# Tuning a minibinder against a plant peroxiredoxin

The target is a peroxiredoxin from flowering plants (Mesangiospermae): MPGLTIGDTVADLELETTQGKIRIHDYVGDGYCIVFSHPADFTPVCTTELGMMAKYAPEFEKRGVKLLGLSCDDVESHKEWIKDVEAYTPGSLVTYPIAADPKREVIKQLNMVDPDEEDASGNQLPSRALHVVGPDKKVKLSMLYPASTGRNMDEVLRVVDSLQKAAKHKVATPVNWKPGDPVVISPSVSNEEAKQMFPQGFETTDLPSKKEYLRFTQA

The starting design is a 68-residue minibinder: RPMTPDEELELELKRLVFRYRLALYTAAMAGLKDPPRPGSPPARAAAELLEARREVEALERRARRAAQ

This is the structural model for those sequences.
């Protein structure tokens, strides 16, 4: 069967975490949640990533985005490892829960298994996967990274900003978009509707087809 | 052996304090780009959260030993 992907509903999993038991739908609530896996506790890339996520956690909180870490290590390992993570990023505490999946059942269900990595005993390990889960409990975006590639937290913020802007304004972010750049108006919005929705105005690109579908605005 | 009702209550109360301190820390850190200055409200919120975390972990460790 294909793994969890964009548009799929995340099952209402019950997870053991560093902050107690969490039911994932209750944790997501009415906002967004980033569920992100790491291969193993007490390893270099993972330590840098969770430390940087701890530094970025207030930015996600401002956006109504909860954070949920996950690996196959047990909860006691996570609690001890967090001390190393926090020492690497002084001034930023790990405020988000980290779930344990020692049976590898959650990483299989969430499409987070790294086919190329195993622990010393031959058990499966998670990839550097990240799912942005919306208020409807559906996956809005996924990043599936191999063990060799640390994730970029500025990019995670950028895609959250893009998703939330699109959810709010009937727009999409174009190629290489950064926060502050113009957005494009959805083709489902007529020029008449666009004048009402975007009173600041919009610019229609003159294309060889003369079709007026490429319209830029500030949103 | 399982935790007594008094021990269960103590752990639950400490977890509540931890969640309260977590919310305060999160609010105090909102919008900050740099580590908080020593003695600032965010730095004090961090210290209080860390203390609450240590108290929960100590009780959880005690409970695990009693159950093992």
């Amino acid at each position: 069967m294909p793994g969890l992907t964009i548009g799929d509903t995340v099952a209402d999993l019950e997870l053991e975490t560093t902050q107690g038991k969490i039911r994932i739908h209750d944790y997501v609530g009415d906002g967004y949640c980033i569920v992100f896996s790491h291969p193993a506790d007490f390893t270099p890339v993972c330590t840098t990533e969770l430390g940087m996520m701890a530094k970025y956690a207030p930015e996600f909180e401002k956006r109504g985005v909860k954070l949920l870490g996950l690996s196959c290590d047990d909860v006691e390992s996570h609690k001890e490892w967090i001390k190393d993570v926090e020492a690497y990023t002084p001034g930023s505490l790990v405020t988000y829960p980290i779930a344990a999946d020692p049976k590898r059942e959650v990483i299989k269900q969430l499409n987070m298994v790294d086919p190329d990595e195993e622990d010393a005993s031959g058990n499966q390990l998670p990839s550097r996967a990240l799912h942005v889960v919306g208020p409807d409990k559906k996956v809005k975006l996924s990043m599936l990274y191999p063990a060799s590639t640390g994730r970029n937290m500025d990019e995670v913020l950028r895609v959250v900003d893009s998703l939330q802007k699109a959810a709010k304004h009937k727009v999409a972010t174009p190629v290489n978009w950064k926060p502050g750049d113009p957005v494009v108006i959805s083709p489902s919005v007529s020029n008449e509707e666009a004048k009402q929705m975007f009173p600041q105005g919009f610019e229609t690109t003159d294309l060889p087809s003369k079709k007026e579908y490429l319209r830029f605005t500030q949103a | 052996r399982p935790m007594t009702p008094d021990e269960e209550l103590e752990l639950e109360l400490k977890r509540l304090v931890f969640r309260y301190r977590l919310a305060l820390y999160t609010a105090a850190m909102a919008g900050l780009k740099d580590p908080p200055r020593p003695g600032s409200p965010p730095a004090r919120a961090a210290a209080e959260l860390l203390e609450a975390r240590r108290e929960v972990e100590a009780l959880e460790r005690r409970a695990r030993r009693a159950a093992q």

The site on the target combines helical residues, including A57, P58, E61, K62, E76, K79 and E86, with loops carrying Q19, G20 and the stretch from P90 to T95. All structures and binding effects described here come from computation, not from experiment. Each variant is compared with the parent, meaning the best design so far, and every substitution is in the binder.

## 1. E60N

E60, in the binder's second helix, becomes a shorter, neutral asparagine. The starting design cannot be placed reliably on the target, so the glutamate's contacts are unknown. Computed binding goes down. The variant has no dependable placement either, leaving the loss unexplained.

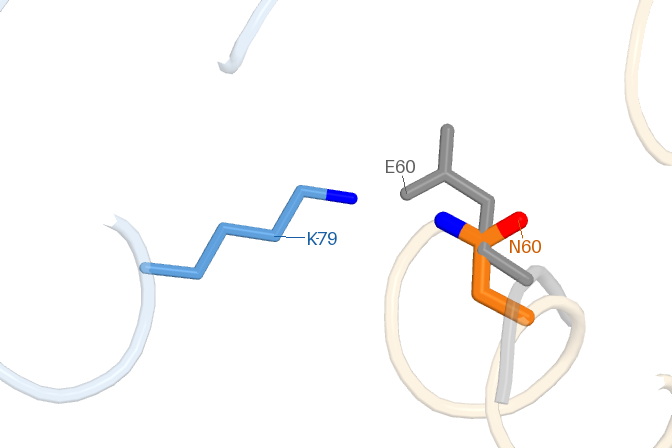
E60N with target K79, showing the old side chain in gray, the new one in orange and target residues in blue. Here and below, any dashes link polar atoms that lie close in one sampled model; a bond that most other predictions lack is treated as absent in the text.

## 2. L22V

L22, in the first helix and likewise without assignable contacts, is shortened to valine. The variant is predicted to bind far better and becomes the parent. The binder now takes a defined position, with V22 against target T95. A compact, branched side chain probably lets the helix settle where leucine does not.

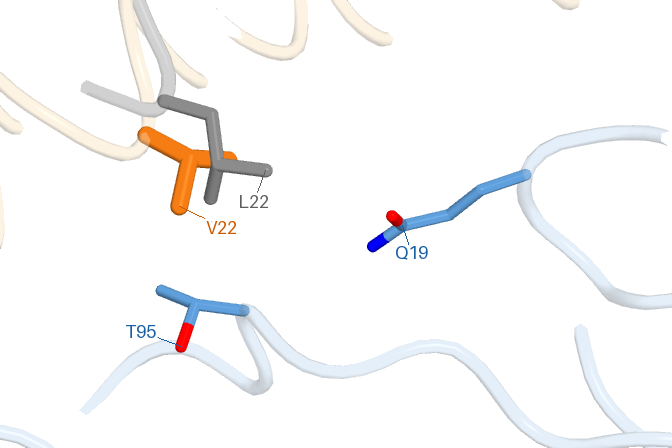
L22V with target Q19 and T95.

## 3. V22K

V22, which rests on target T95, becomes a long, positively charged lysine. Predicted binding is weaker, so valine stays. K22 still lies against T95 and adds hydrogen bonds to its backbone and to target Q19. These apparently do not repay the cost of fitting a longer, charged side chain into a tight space.

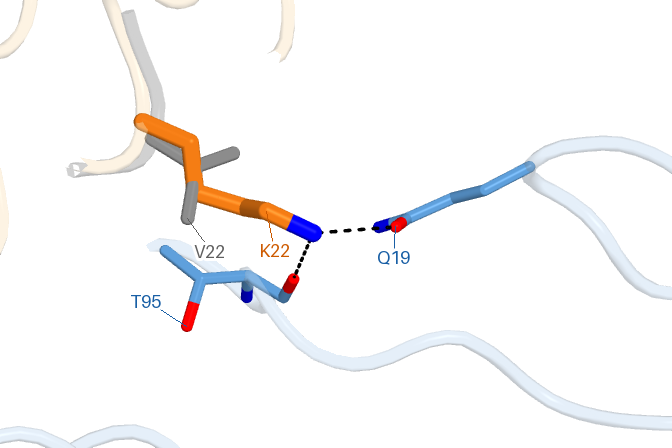
V22K beside target Q19 and T95.

## 4. R15V

Valine replaces R15, a first-helix residue that only grazes target Q19 and G20. The substitution is computed to be unfavorable. V15 just reaches Q19, while farther away binder T26 loses target P58 and binder P36 loses target G91. Arginine may influence how the whole binder sits despite making little contact itself.

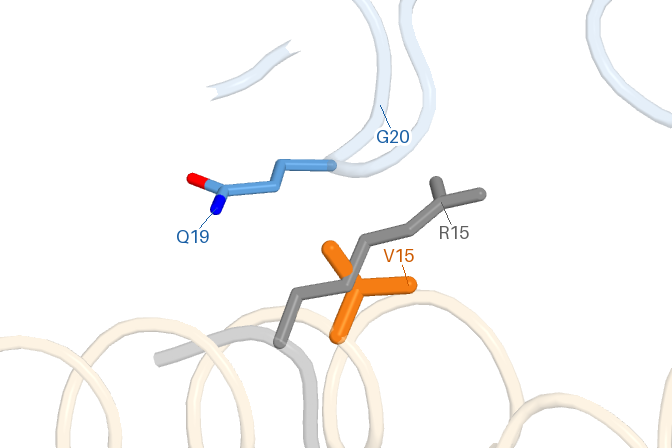
R15V with target Q19 and G20.

## 5. M29T

M29, late in the first helix and in faint contact with target P58 and G91, becomes threonine. This is predicted to diminish binding. T29 brushes P58 but no longer G91. Shorter reach may contribute, as may threonine's lower preference for helices.

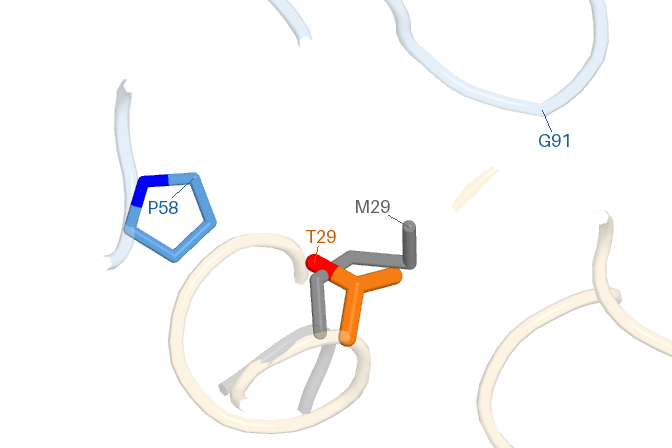
M29T with target P58 and G91.

## 6. F18N

F18 lies against target Q19 from the first helix and is exchanged for a small, polar asparagine. Computed binding goes down sharply. The variant has no trustworthy position on the target, suggesting that the broad ring helps seat the binder.

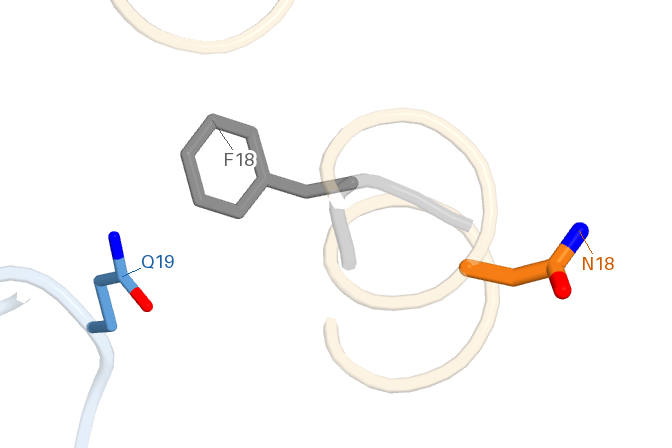
F18N with target Q19, the variant superimposed on the parent's pose.

## 7. L49F

In the second helix, L49 meets target L93; here it grows into phenylalanine. The variant is predicted to bind far worse. F49 contacts both L93 and T95. Binder M29 and A30 gain packing against target P58 and K62 respectively, while binder T26 loses P58 and binder P36 loses G91. The bulky ring seems to push the interface into a less favorable arrangement.

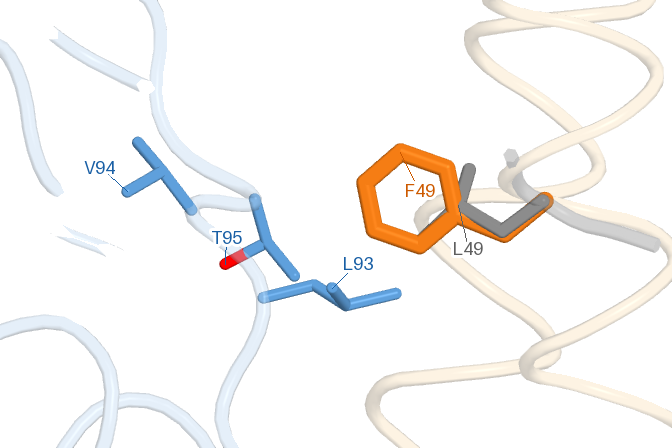
L49F with target L93, V94 and T95.

## 8. L49S

The same leucine, in contact with target L93, now shrinks to serine. Predicted binding is much weaker. S49 hardly reaches L93, so lost hydrophobic packing is the likely cost. Together with the phenylalanine result, this points to a need for a medium-sized nonpolar side chain.

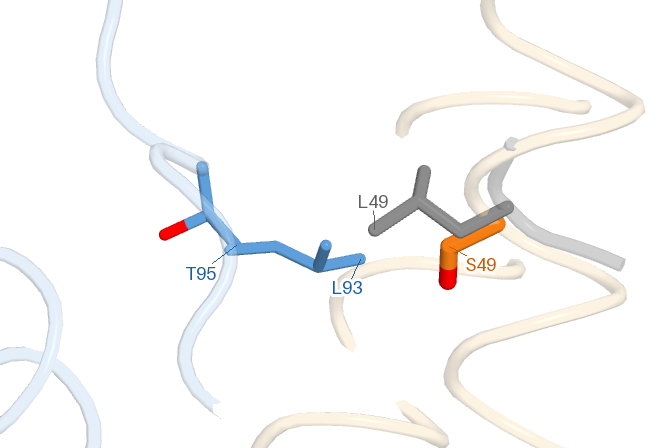
L49S with target L93 and T95.

## 9. F18L

Leucine takes the place of F18, the partner of target Q19, keeping the position hydrophobic but removing the ring. The substitution is computed to be highly unfavorable. As with asparagine, the binder can no longer be placed reliably. Hydrophobicity alone appears insufficient, and the ring's size or flat face probably matters.

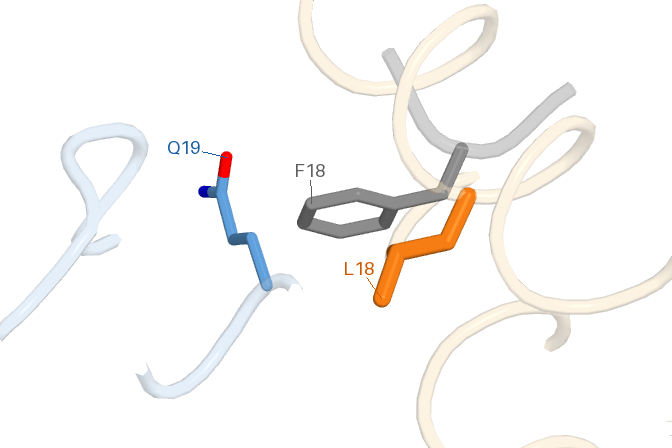
F18L beside target Q19.

## 10. A30M

A30, in the loop after the first helix, only skims target P58 and is lengthened to methionine. Computed binding goes up, and the variant becomes the parent. M30 lies against target E61 and K62. Charged residues have nonpolar stems, and covering these plausibly helps in this sequence context.

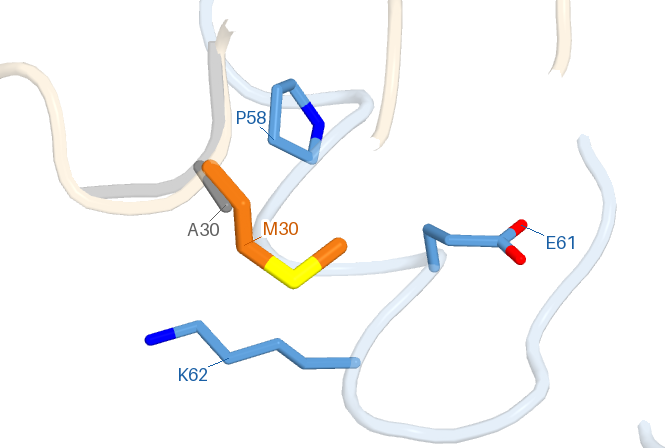
A30M with target P58, E61 and K62.

## 11. L50G

L50, another second-helix contact for target L93, becomes glycine. The variant is predicted to bind worse. G50 makes no consistent contact with the target. Removing the side chain probably costs useful packing, and glycine's flexibility may also loosen the helix.

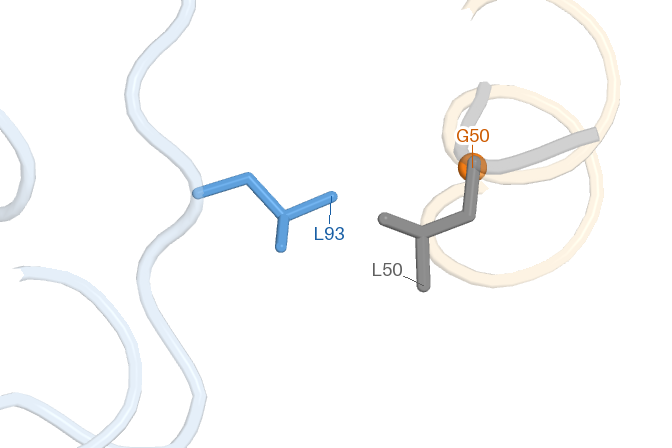
L50G beside target L93.

## 12. M29L

M29, still at the fringe of target P58 and G91, is changed to leucine. Predicted binding is weaker. L29 keeps the same faint contacts, so they do not explain the result. Because leucine suits helices well, helix preference cannot account for both this loss and the threonine one; methionine's flexible, unbranched shape may be what counts.

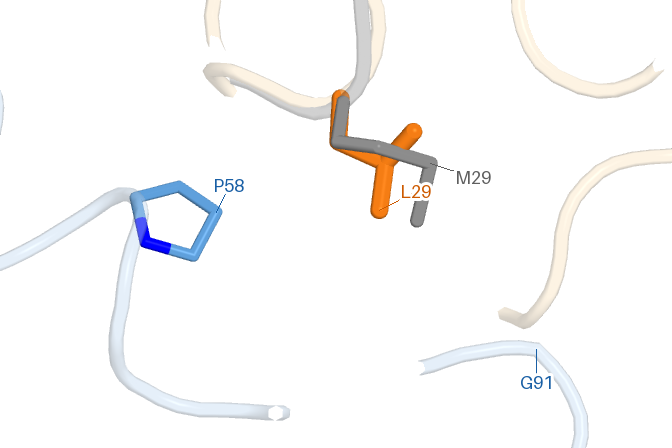
M29L with target P58 and G91.

## 13. R15Q

R15, in marginal contact with target Q19 and G20, becomes a polar but neutral glutamine. This is predicted to diminish binding greatly. Q15 grazes the same residues, so the contacts offer no explanation. Both glutamine and valine give up arginine's charge and length, and either property could be involved.

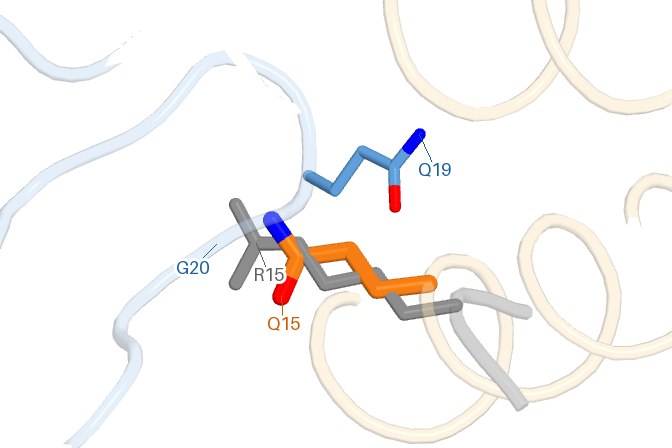
R15Q with target Q19 and G20.

## 14. V22F

Phenylalanine replaces V22, which sits against target T95. Computed binding goes down steeply. The binder loses its defined placement, probably because the ring has no room. Leucine, lysine and phenylalanine are all larger than valine, and all fare worse here.

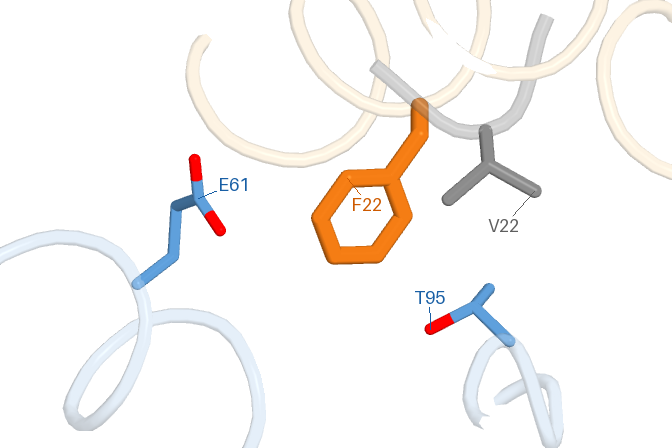
V22F with target E61 and T95.

## 15. T26L

T26, in the first helix, contacts target P58 and E61 and is exchanged for leucine. The substitution is predicted to boost binding and is carried into the parent. L26 keeps those contacts and adds target A57, while binder M29 now rests against P58. Binder R64 also comes close to the like-charged target K79. Fuller nonpolar packing, perhaps helped by leucine's helix preference, seems to outweigh any repulsion.

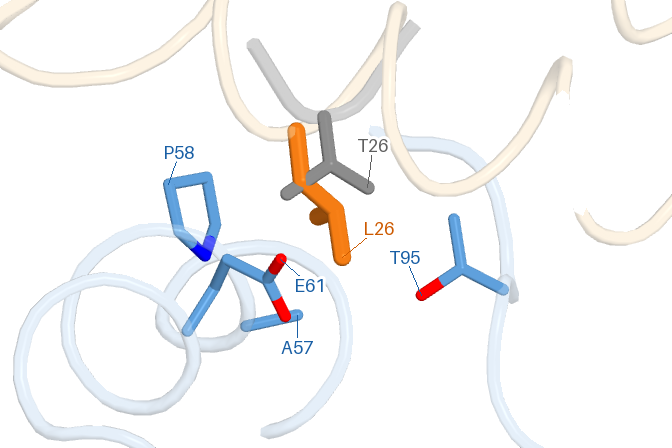
T26L with target A57, P58, E61 and T95.

## 16. M30A

M30, now lying across target P58, E61 and K62, returns to alanine. Computed binding is about the same, and the parent keeps methionine. A30 merely brushes P58. Methionine's earlier advantage appears to depend on context: with L26 covering the neighboring surface, its contacts may be largely redundant.

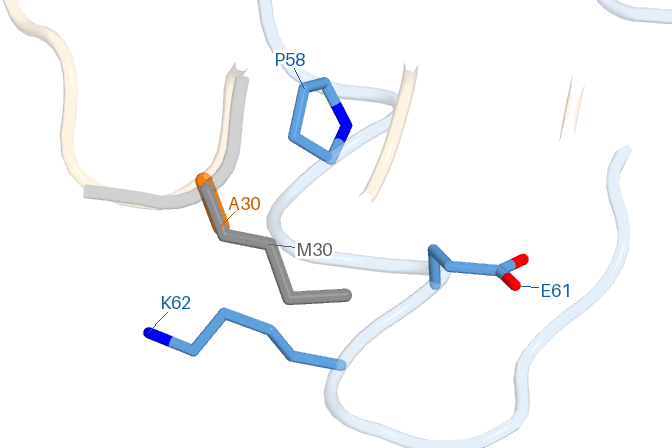
M30A with target P58, E61 and K62.

## 17. L50E

L50, resting on target L93, becomes a negatively charged glutamate. Predicted binding is essentially unchanged, and the parent keeps leucine. E50 still meets L93, while binder M30 loses its packing against target P58 and binder R64 is no longer close to target K79. Glutamate's carbon stem probably supplies the contact that glycine cannot, though the distant changes may also offset each other.

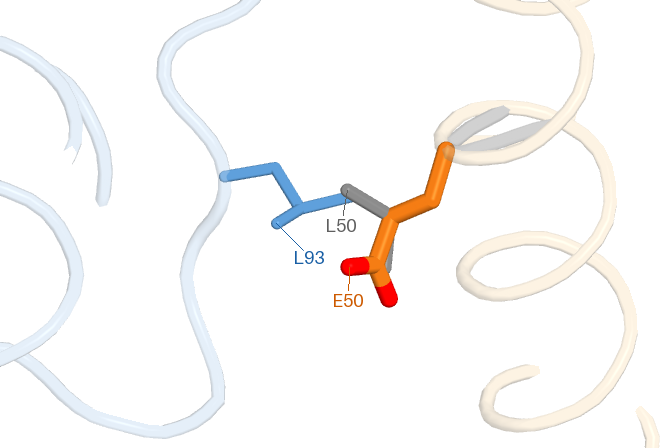
L50E beside target L93.

## The resulting design

The best design carries L22V+T26L+A30M: RPMTPDEELELELKRLVFRYRVALYLAAMMGLKDPPRPGSPPARAAAELLEARREVEALERRARRAAQ

It is predicted to bind far better than the starting design, and its interface is modelled with confidence.

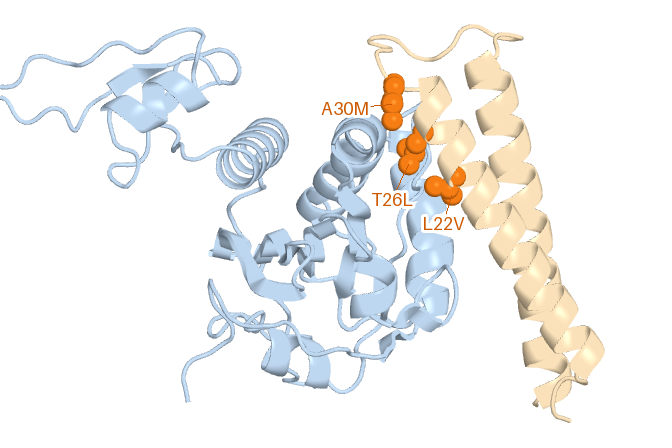
The whole final complex, with the target in pale blue, the binder in pale orange and side chains that differ from the start as orange spheres.

## What this target wants from a binder

Along the binder's first helix, the predictions favor closely matched shapes: an aromatic ring at position 18 against target Q19, a compact valine at 22 against target T95, and leucine at 26 across target A57, P58 and E61. Arginine at 15 and methionine at 29 are preferred over the alternatives tried, although their contacts do little to explain why. In the following loop, methionine and alanine serve about equally at 30 once L26 is present.

On the second helix, the predictions favor side chains that cover target L93. Position 49 is demanding, with leucine far ahead of phenylalanine and serine, whereas position 50 accepts either leucine or glutamate. Binder R53, E60 and R64 form modelled salt bridges with target E86, K79 and E76 respectively. Of these binder residues only E60 is varied, and in a design without a reliable placement, so the value of the bridges remains uncertain. Also untested are binder P36, which rests on target G91, and binder Y25, which lies against target L93 and T95 and hydrogen-bonds to the L93 backbone.

The predictions argue against enlarging position 22, removing the ring at 18, making 49 bulkier or small and polar, shortening and neutralizing 15, or putting glycine at 50. At this site they favor a side chain that fits over one that simply adds contacts.